# A nanobody interface with the molybdopterin synthase catalytic subunit

The starting design was a 124-residue nanobody that sat with CDR2 and CDR3 against the molybdopterin synthase catalytic subunit from Micrococcales. All structures and binding changes described here were predicted computationally, not observed in experiments.

Target sequence: MSEKSSPVPELVEGPEILSHIADTPIDAAPLEDFVLTPANGALVTFRGIVRNHDHGEAVSALEYQAHPEAERFLAEACATVAAETGLRIAAVHRTGPLAIGDTALVAAAAAPHRAEAFAACERLVEIVKQTVPIWKRQHLATGTTEWVGL

Starting nanobody: QVKLEESGGGLVQAGGSLRLSCAASERASRINLMAWFRQAPGAEREFVAVIWWKHGITYYADSVKGRFTISRDNAKVTVYLQMNNLKREDTAVYFCAVKRGGDNSPGERAMDYWGQGTQVTVSS

This is the structural model for those sequences.
Amino acid sequence: MSEKSSPVPELVEGPEILSHIADTPIDAAPLEDFVLTPANGALVTFRGIVRNHDHGEAVSALEYQAHPEAERFLAEACATVAAETGLRIAAVHRTGPLAIGDTALVAAAAAPHRAEAFAACERLVEIVKQTVPIWKRQHLATGTTEWVGL
Amino acid sequence: QVKLEESGGGLVQAGGSLRLSCAASERASRINLMAWFRQAPGAEREFVAVIWWKHGITYYADSVKGRFTISRDNAKVTVYLQMNNLKREDTAVYFCAVKRGGDNSPGERAMDYWGQGTQVTVSS
Repeated sequence: MSEKSSPVPELVEGPEILSHIADTPIDAAPLEDFVLTPANGALVTFRGIVRNHDHGEAVSALEYQAHPEAERFLAEACATVAAETGLRIAAVHRTGPLAIGDTALVAAAAAPHRAEAFAACERLVEIVKQTVPIWKRQHLATGTTEWVGL
Repeated sequence: QVKLEESGGGLVQAGGSLRLSCAASERASRINLMAWFRQAPGAEREFVAVIWWKHGITYYADSVKGRFTISRDNAKVTVYLQMNNLKREDTAVYFCAVKRGGDNSPGERAMDYWGQGTQVTVSS
């Protein structure tokens, strides 16, 4: 097949971000492997985990729902932090039905030193929460559906 | 702190159109999203439409898709709701809401400030 798609990156240059919206459980290891390079001595991984209550109410079902363009916004969030820091940045957000204790978000950054890694990961999580249109929906025992913040 | 002023409600025949406006007393740079909700007599308040301010993307309740359009004027810090092909079931008080920070949820509980509402009545 001839050149129908965009050129792939050169072997010595890799993509600086990894981002995905997943409908299955998130495995953090690929994200951590992606951000780590031999030059990096610190890795920070954040896990957003589903808690056992929301506003003190019983929940019959919980799911994360994403705007159709959420994947683009997640990639932009990662790209913003990568551009600001020069680091490799990764994030995966899960959608669909989740149970208490499930991981909804994994965000990872690695850097030569710990201060940079912490700062990059914190910045990434903040941008994701502020800009990526993903939200929780819970189904109450009455059959009513309501939208809940992350 | 943030004041929201809705306008544009009124009485309209089924099949007609109305345009709601809501001006916010806040800097555009401090707004995450603005949304419209509505409450019919005896019903719970329900989501209608949202616009995420920075990027301008929108999202709609299924009951209004294709008929309603949310938009913004960044310079006036004003959100609009163009309501076309109105039906009797659209009769409600319409509320403007704003979220300044936090997450991206357009849900009712996530909103920081609310307007006082404007009545829309659709007659047959």

Numbering runs sequentially along each chain, not by an antibody scheme. The binder's W52, H55, I57 and Y59 covered a surface formed by target H67, F73, P133, W135 and W147. In CDR3, N104 hydrogen-bonded to the target backbone around a helix end, P106 rested on tryptophans, and R109 paired with target E146.

Each candidate was made from the working design, the best one up to that point. Mutations always refer to the binder.

## CDR3 at the target tryptophans

The first candidate was P106->F + A110->D. P106 had lain against target W135 and W147, while A110 had no steady partner. Predicted affinity improved, and both mutations were kept. F106 packed on W135, D110 made no steady contact, and the pose shifted, giving up contacts with target W147 and G149. An aromatic ring may suit W135 better than proline, although neither mutation was tested alone.

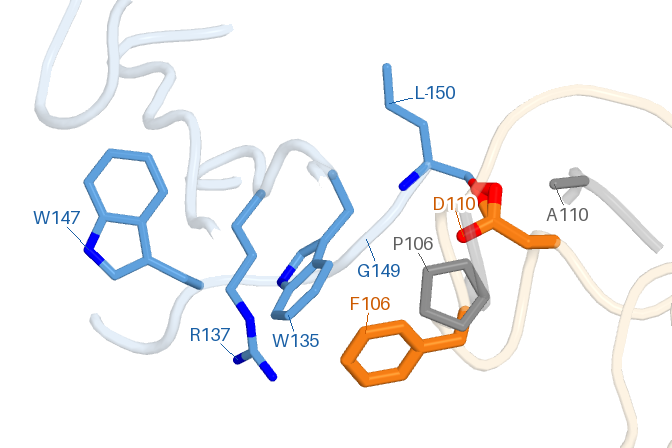
P106->F + A110->D near target W135 and W147, with old side chains gray, new ones orange and target residues blue. Each close-up shows one of several predicted models, with close polar atoms joined by dashes; the discussion ignores those that don't recur across predictions.

## The helix end

N32->Q + K54->I changed a CDR1 and a CDR2 residue, neither in steady contact with the target. This candidate was predicted to be the stronger binder and became the working design. Q32 hydrogen-bonded to the backbone of target K129 and Q130, I54 leaned on target T131, and binder W52 regained target P133. The longer amide and the nonpolar side chain could each have helped engage the helix.

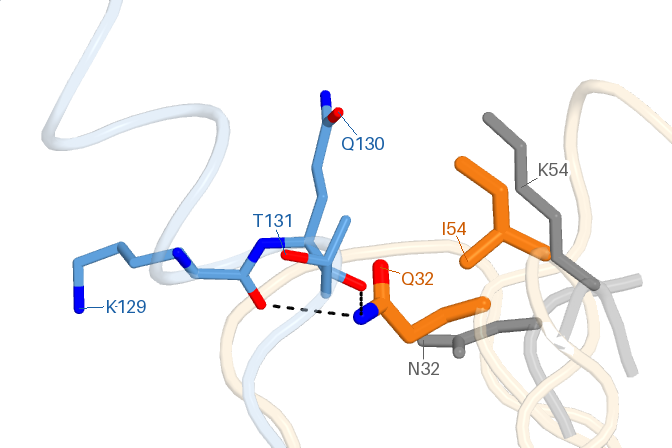
N32->Q + K54->I beside target K129, Q130 and T131.

Next came N104->L + R109->K. N104 had bonded to the backbone of target K129 and V132. R109 had bonded to that of target D54 and H55 and formed salt bridges with E57 and E146. Computed affinity stayed about level, so the working design stood. L104 lay along target Q130 to P133 and binder K109 kept the E57 bridge, but binder Q32 lost its contacts. Added packing perhaps offset the lost hydrogen bonds.

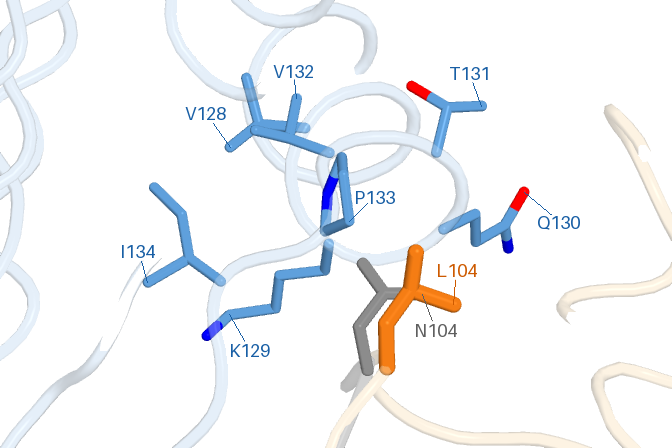
N104->L against target residues V128 to I134.

## CDR3 along the strands

In S105->Y + G107->Y, tyrosines replaced a serine bonded to the backbone of target K136 and a glycine that grazed target V148. Predicted affinity was severely compromised. Y105 touched target Y64, W135 and K136, and Y107 touched K136 and Q138, but the serine's hydrogen bond disappeared, as did a salt bridge from binder D103 to K136. The rings were probably too bulky to preserve the loop's polar contacts.

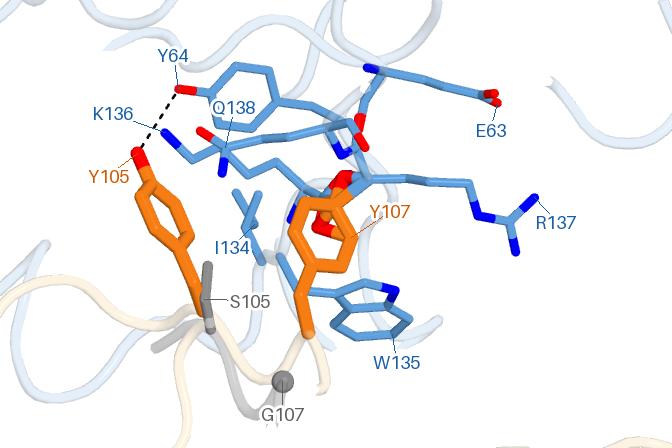
S105->Y + G107->Y among target Y64, W135, K136 and Q138.

F106->Y + G107->A added a hydroxyl to the ring lying on target W135, V148 and G149, and a methyl to the neighboring glycine. This was modelled as a far weaker binder. It could not be placed reliably on the target, so no contacts explain the result.

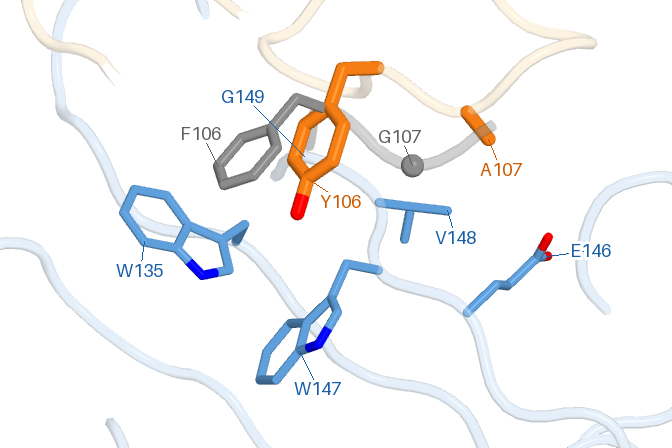
F106->Y + G107->A with target W135, V148 and G149.

F106->W + G107->T altered the same pair, beside target W135 and V148. Computed affinity went down. W106 contacted target W135 and W147, and T107 reached target E146 and W147. Every replacement of G107 had accompanied a loss, suggesting that the loop needed glycine's flexibility, though each came with a second mutation.

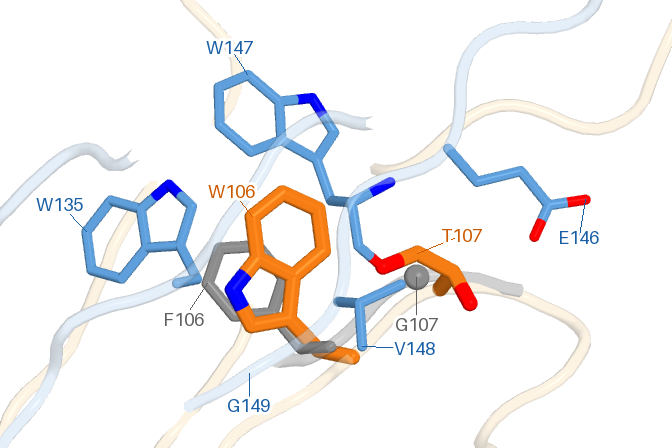
F106->W + G107->T beside target W135, E146 and W147.

F106->M + R109->L removed the ring on target W135 and the charge facing target E57 and E146. Predicted affinity suffered. M106 retained only W135, L109 only target H55, and binder N104 lost part of its hold. Reduced aromatic packing, lost salt bridges or both may have been responsible.

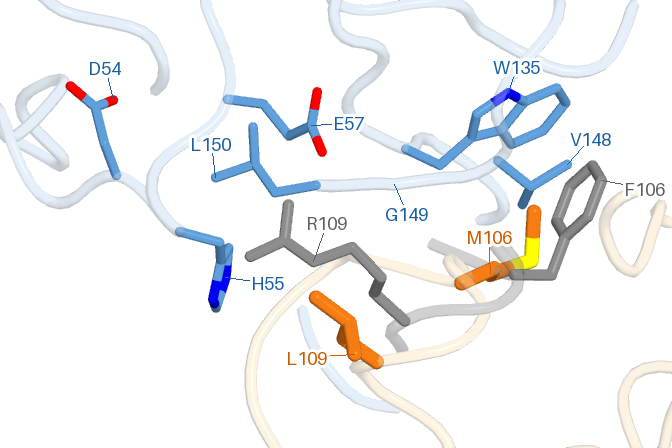
F106->M + R109->L with target H55, E57 and W135.

## Polar CDR3 positions and the CDR2 patch

N104->K + D110->P replaced the amide bonded to the helix end and an aspartate lying near the like-charged target D54. The result was predicted to bind more weakly than the working design. The pose shifted: K104 paired with target E122, P110 met target H55 and V148, and binder I54 left target T131. The new contacts apparently could not make up for a looser grip on the helix end.

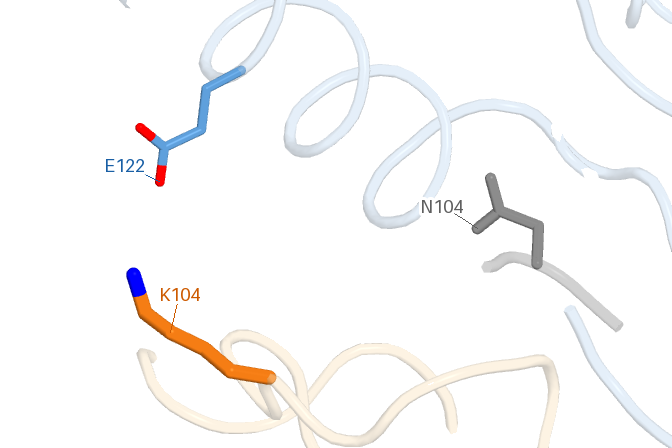
N104->K with target E122, the old binder overlaid on the new pose.

I57->A + R109->Y trimmed a side chain resting on target H67 and F73 and replaced the salt-bridging arginine. Computed affinity was essentially flat, and neither mutation was kept. A57 still reached both partners, whereas Y109 only brushed target H55. The arginine's salt bridges therefore seemed dispensable, unless the alanine compensated for them.

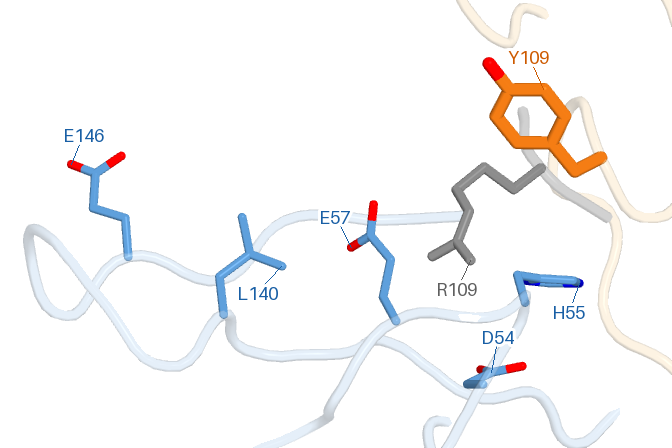
R109->Y near target H55, E57 and E146.

G102->A + D110->E enlarged a glycine that skimmed target K129 and the aspartate near target D54. Predicted affinity declined. Both new side chains made only glancing contact, while binder D103 lost its bridge to target K136 and binder F106 traded target G149 for W147. These changes offered no clear explanation.

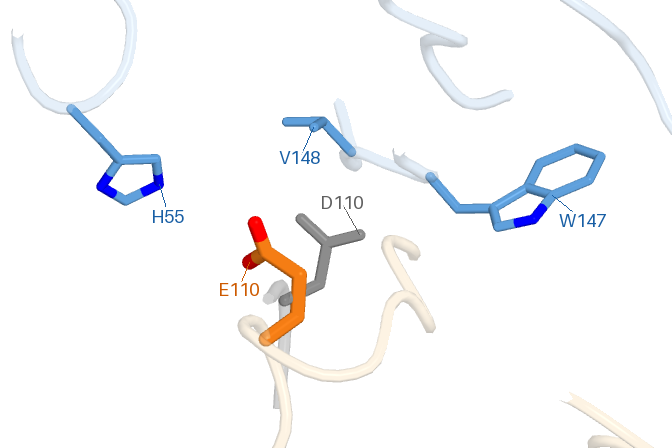
D110->E near target H55, W147 and V148.

Y59->H + N104->L changed the tyrosine lying on target H67 and W135 along with the backbone-binding asparagine. This candidate was modelled as the weaker binder. H59 lost H67, L104 again lay along target Q130 to P133, and binder D103 and S105 let go of target K136. Since leucine had been tolerated earlier, the smaller ring at 59 was the likelier cause, though it was never isolated.

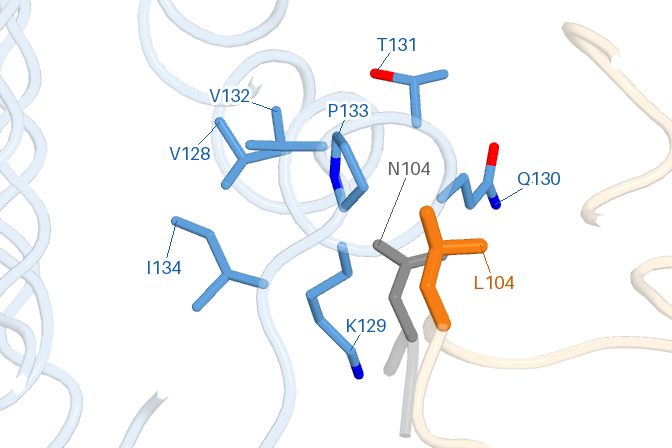
N104->L alongside target K129 to P133.

G102->V + S105->N revisited the glycine near target K129 and the serine bonded to target K136. Computed affinity went up, and both mutations entered the working design. N105 kept the backbone hydrogen bond and added packing on target W135 and K136, while V102 remained at the margin. Asparagine plausibly filled space without sacrificing the bond, although valine may have shaped the loop. Binder D103 lost its salt bridge here too, so that bridge was apparently not essential.

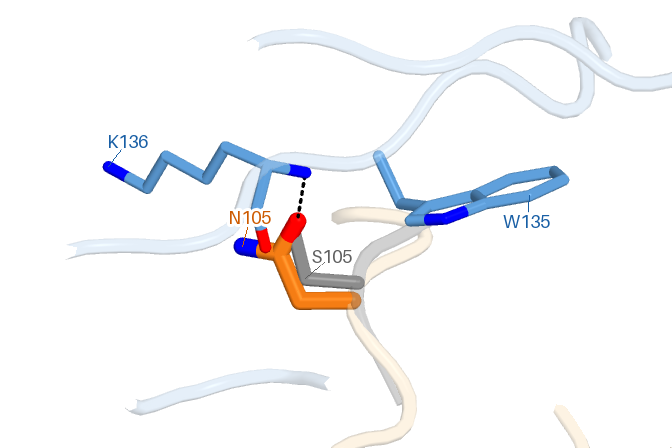
S105->N beside target W135 and K136.

## The rim and the strand at target K136

R30->K + D112->S involved residues with no lasting target contact. Predicted affinity was about unaltered, and the working design stayed. The replacements also made no steady contact, which probably explains the indifference.

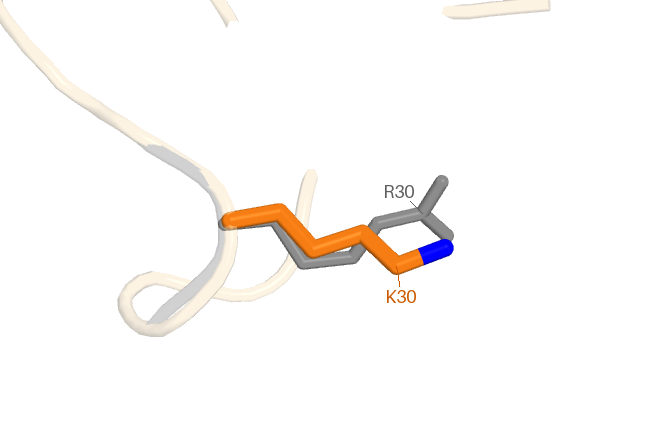
R30->K, with no target residue near enough to draw.

N105->Q + R109->H lengthened the amide on target W135 and K136 and replaced an arginine that by then bridged only to target E57. The candidate was expected to bind more weakly. Q105 preserved the asparagine's contacts, while H109 had no steady partner. Because tyrosine had been tolerated at 109, the lost bridge was an incomplete explanation, and glutamine's extra flexibility may have contributed.

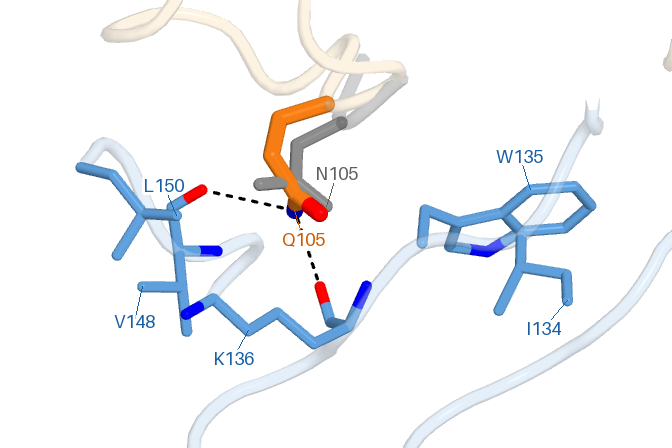
N105->Q with target W135, K136 and V148.

N105->F + E108->L put nonpolar groups in place of that same asparagine and a glutamate without steady contact. Computed affinity fell sharply. F105 touched target W135, K136 and V148 but lacked the backbone hydrogen bond, and L108 found no partner. As with tyrosine at 105, ring packing seemed a poor exchange for that bond.

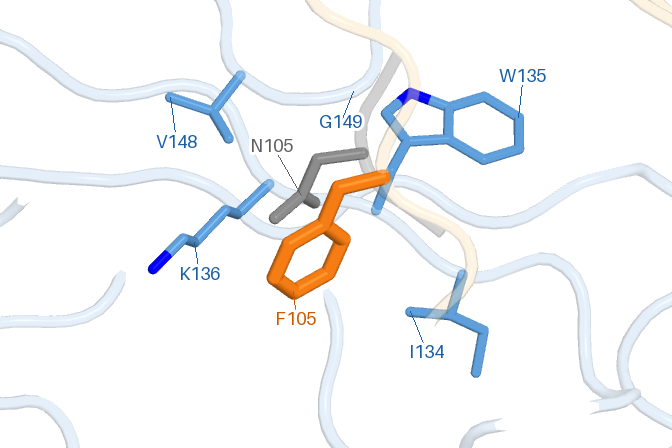
N105->F against target W135, K136 and V148.

G101->K + D112->S made CDR3 more positive at positions that had not engaged the target. Predicted affinity was essentially unchanged, and the mutations were not adopted. Neither new residue made steady contact, so the added charge presumably had little to act on.

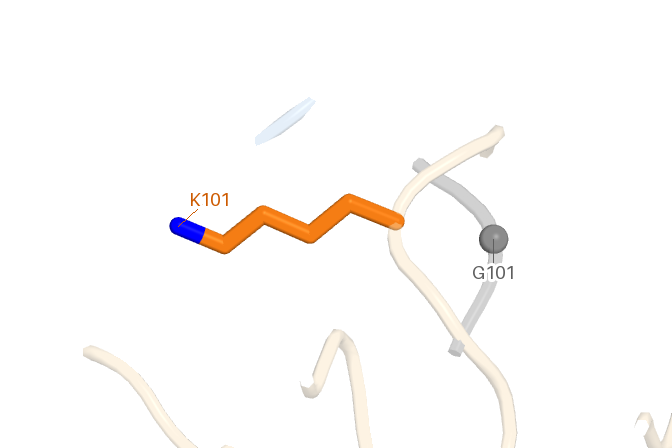
G101->K, with no target residue within drawing range.

## The whole interface

The best design carried N32->Q + K54->I + G102->V + S105->N + P106->F + A110->D and was predicted to bind far better than the starting nanobody, with a confidently modelled interface.

Final sequence: QVKLEESGGGLVQAGGSLRLSCAASERASRIQLMAWFRQAPGAEREFVAVIWWIHGITYYADSVKGRFTISRDNAKVTVYLQMNNLKREDTAVYFCAVKRGVDNNFGERDMDYWGQGTQVTVSS

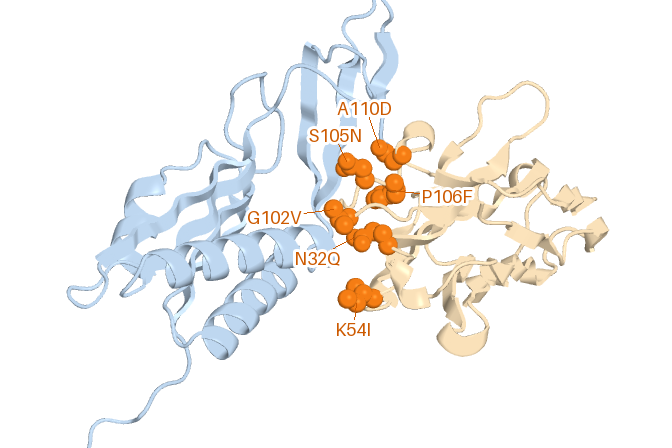
The final complex, with the target pale blue, the binder pale orange and side chains that differ from the start as orange spheres.

The predictions favored a binder that combined packing around target W135 with hydrogen bonds to exposed target backbone. The aromatic binder residues W52, Y59 and F106 covered W135, while binder H55 and I57 lay on target F73, with alanine apparently tolerated at 57. Amides suited the backbone sites: binder Q32 at target Q130, N104 at target K129 and V132, and N105 at target K136. Nonpolar residues at binder 54 and 102 and aspartate at 110 accompanied gains, though paired mutations left their individual contributions uncertain.

The predictions disfavored candidates with a ring or a longer amide at binder 105, a substitute for F106 or G107, histidine at 59, lysine at 104, or proline or glutamate at 110. Replacing binder R109 gave mixed results, and the changes at 30, 101 and 112 mattered little. Overall, they favored a short polar side chain, a phenylalanine and a glycine at binder positions 105 to 107 over extra bulk against the target's strands.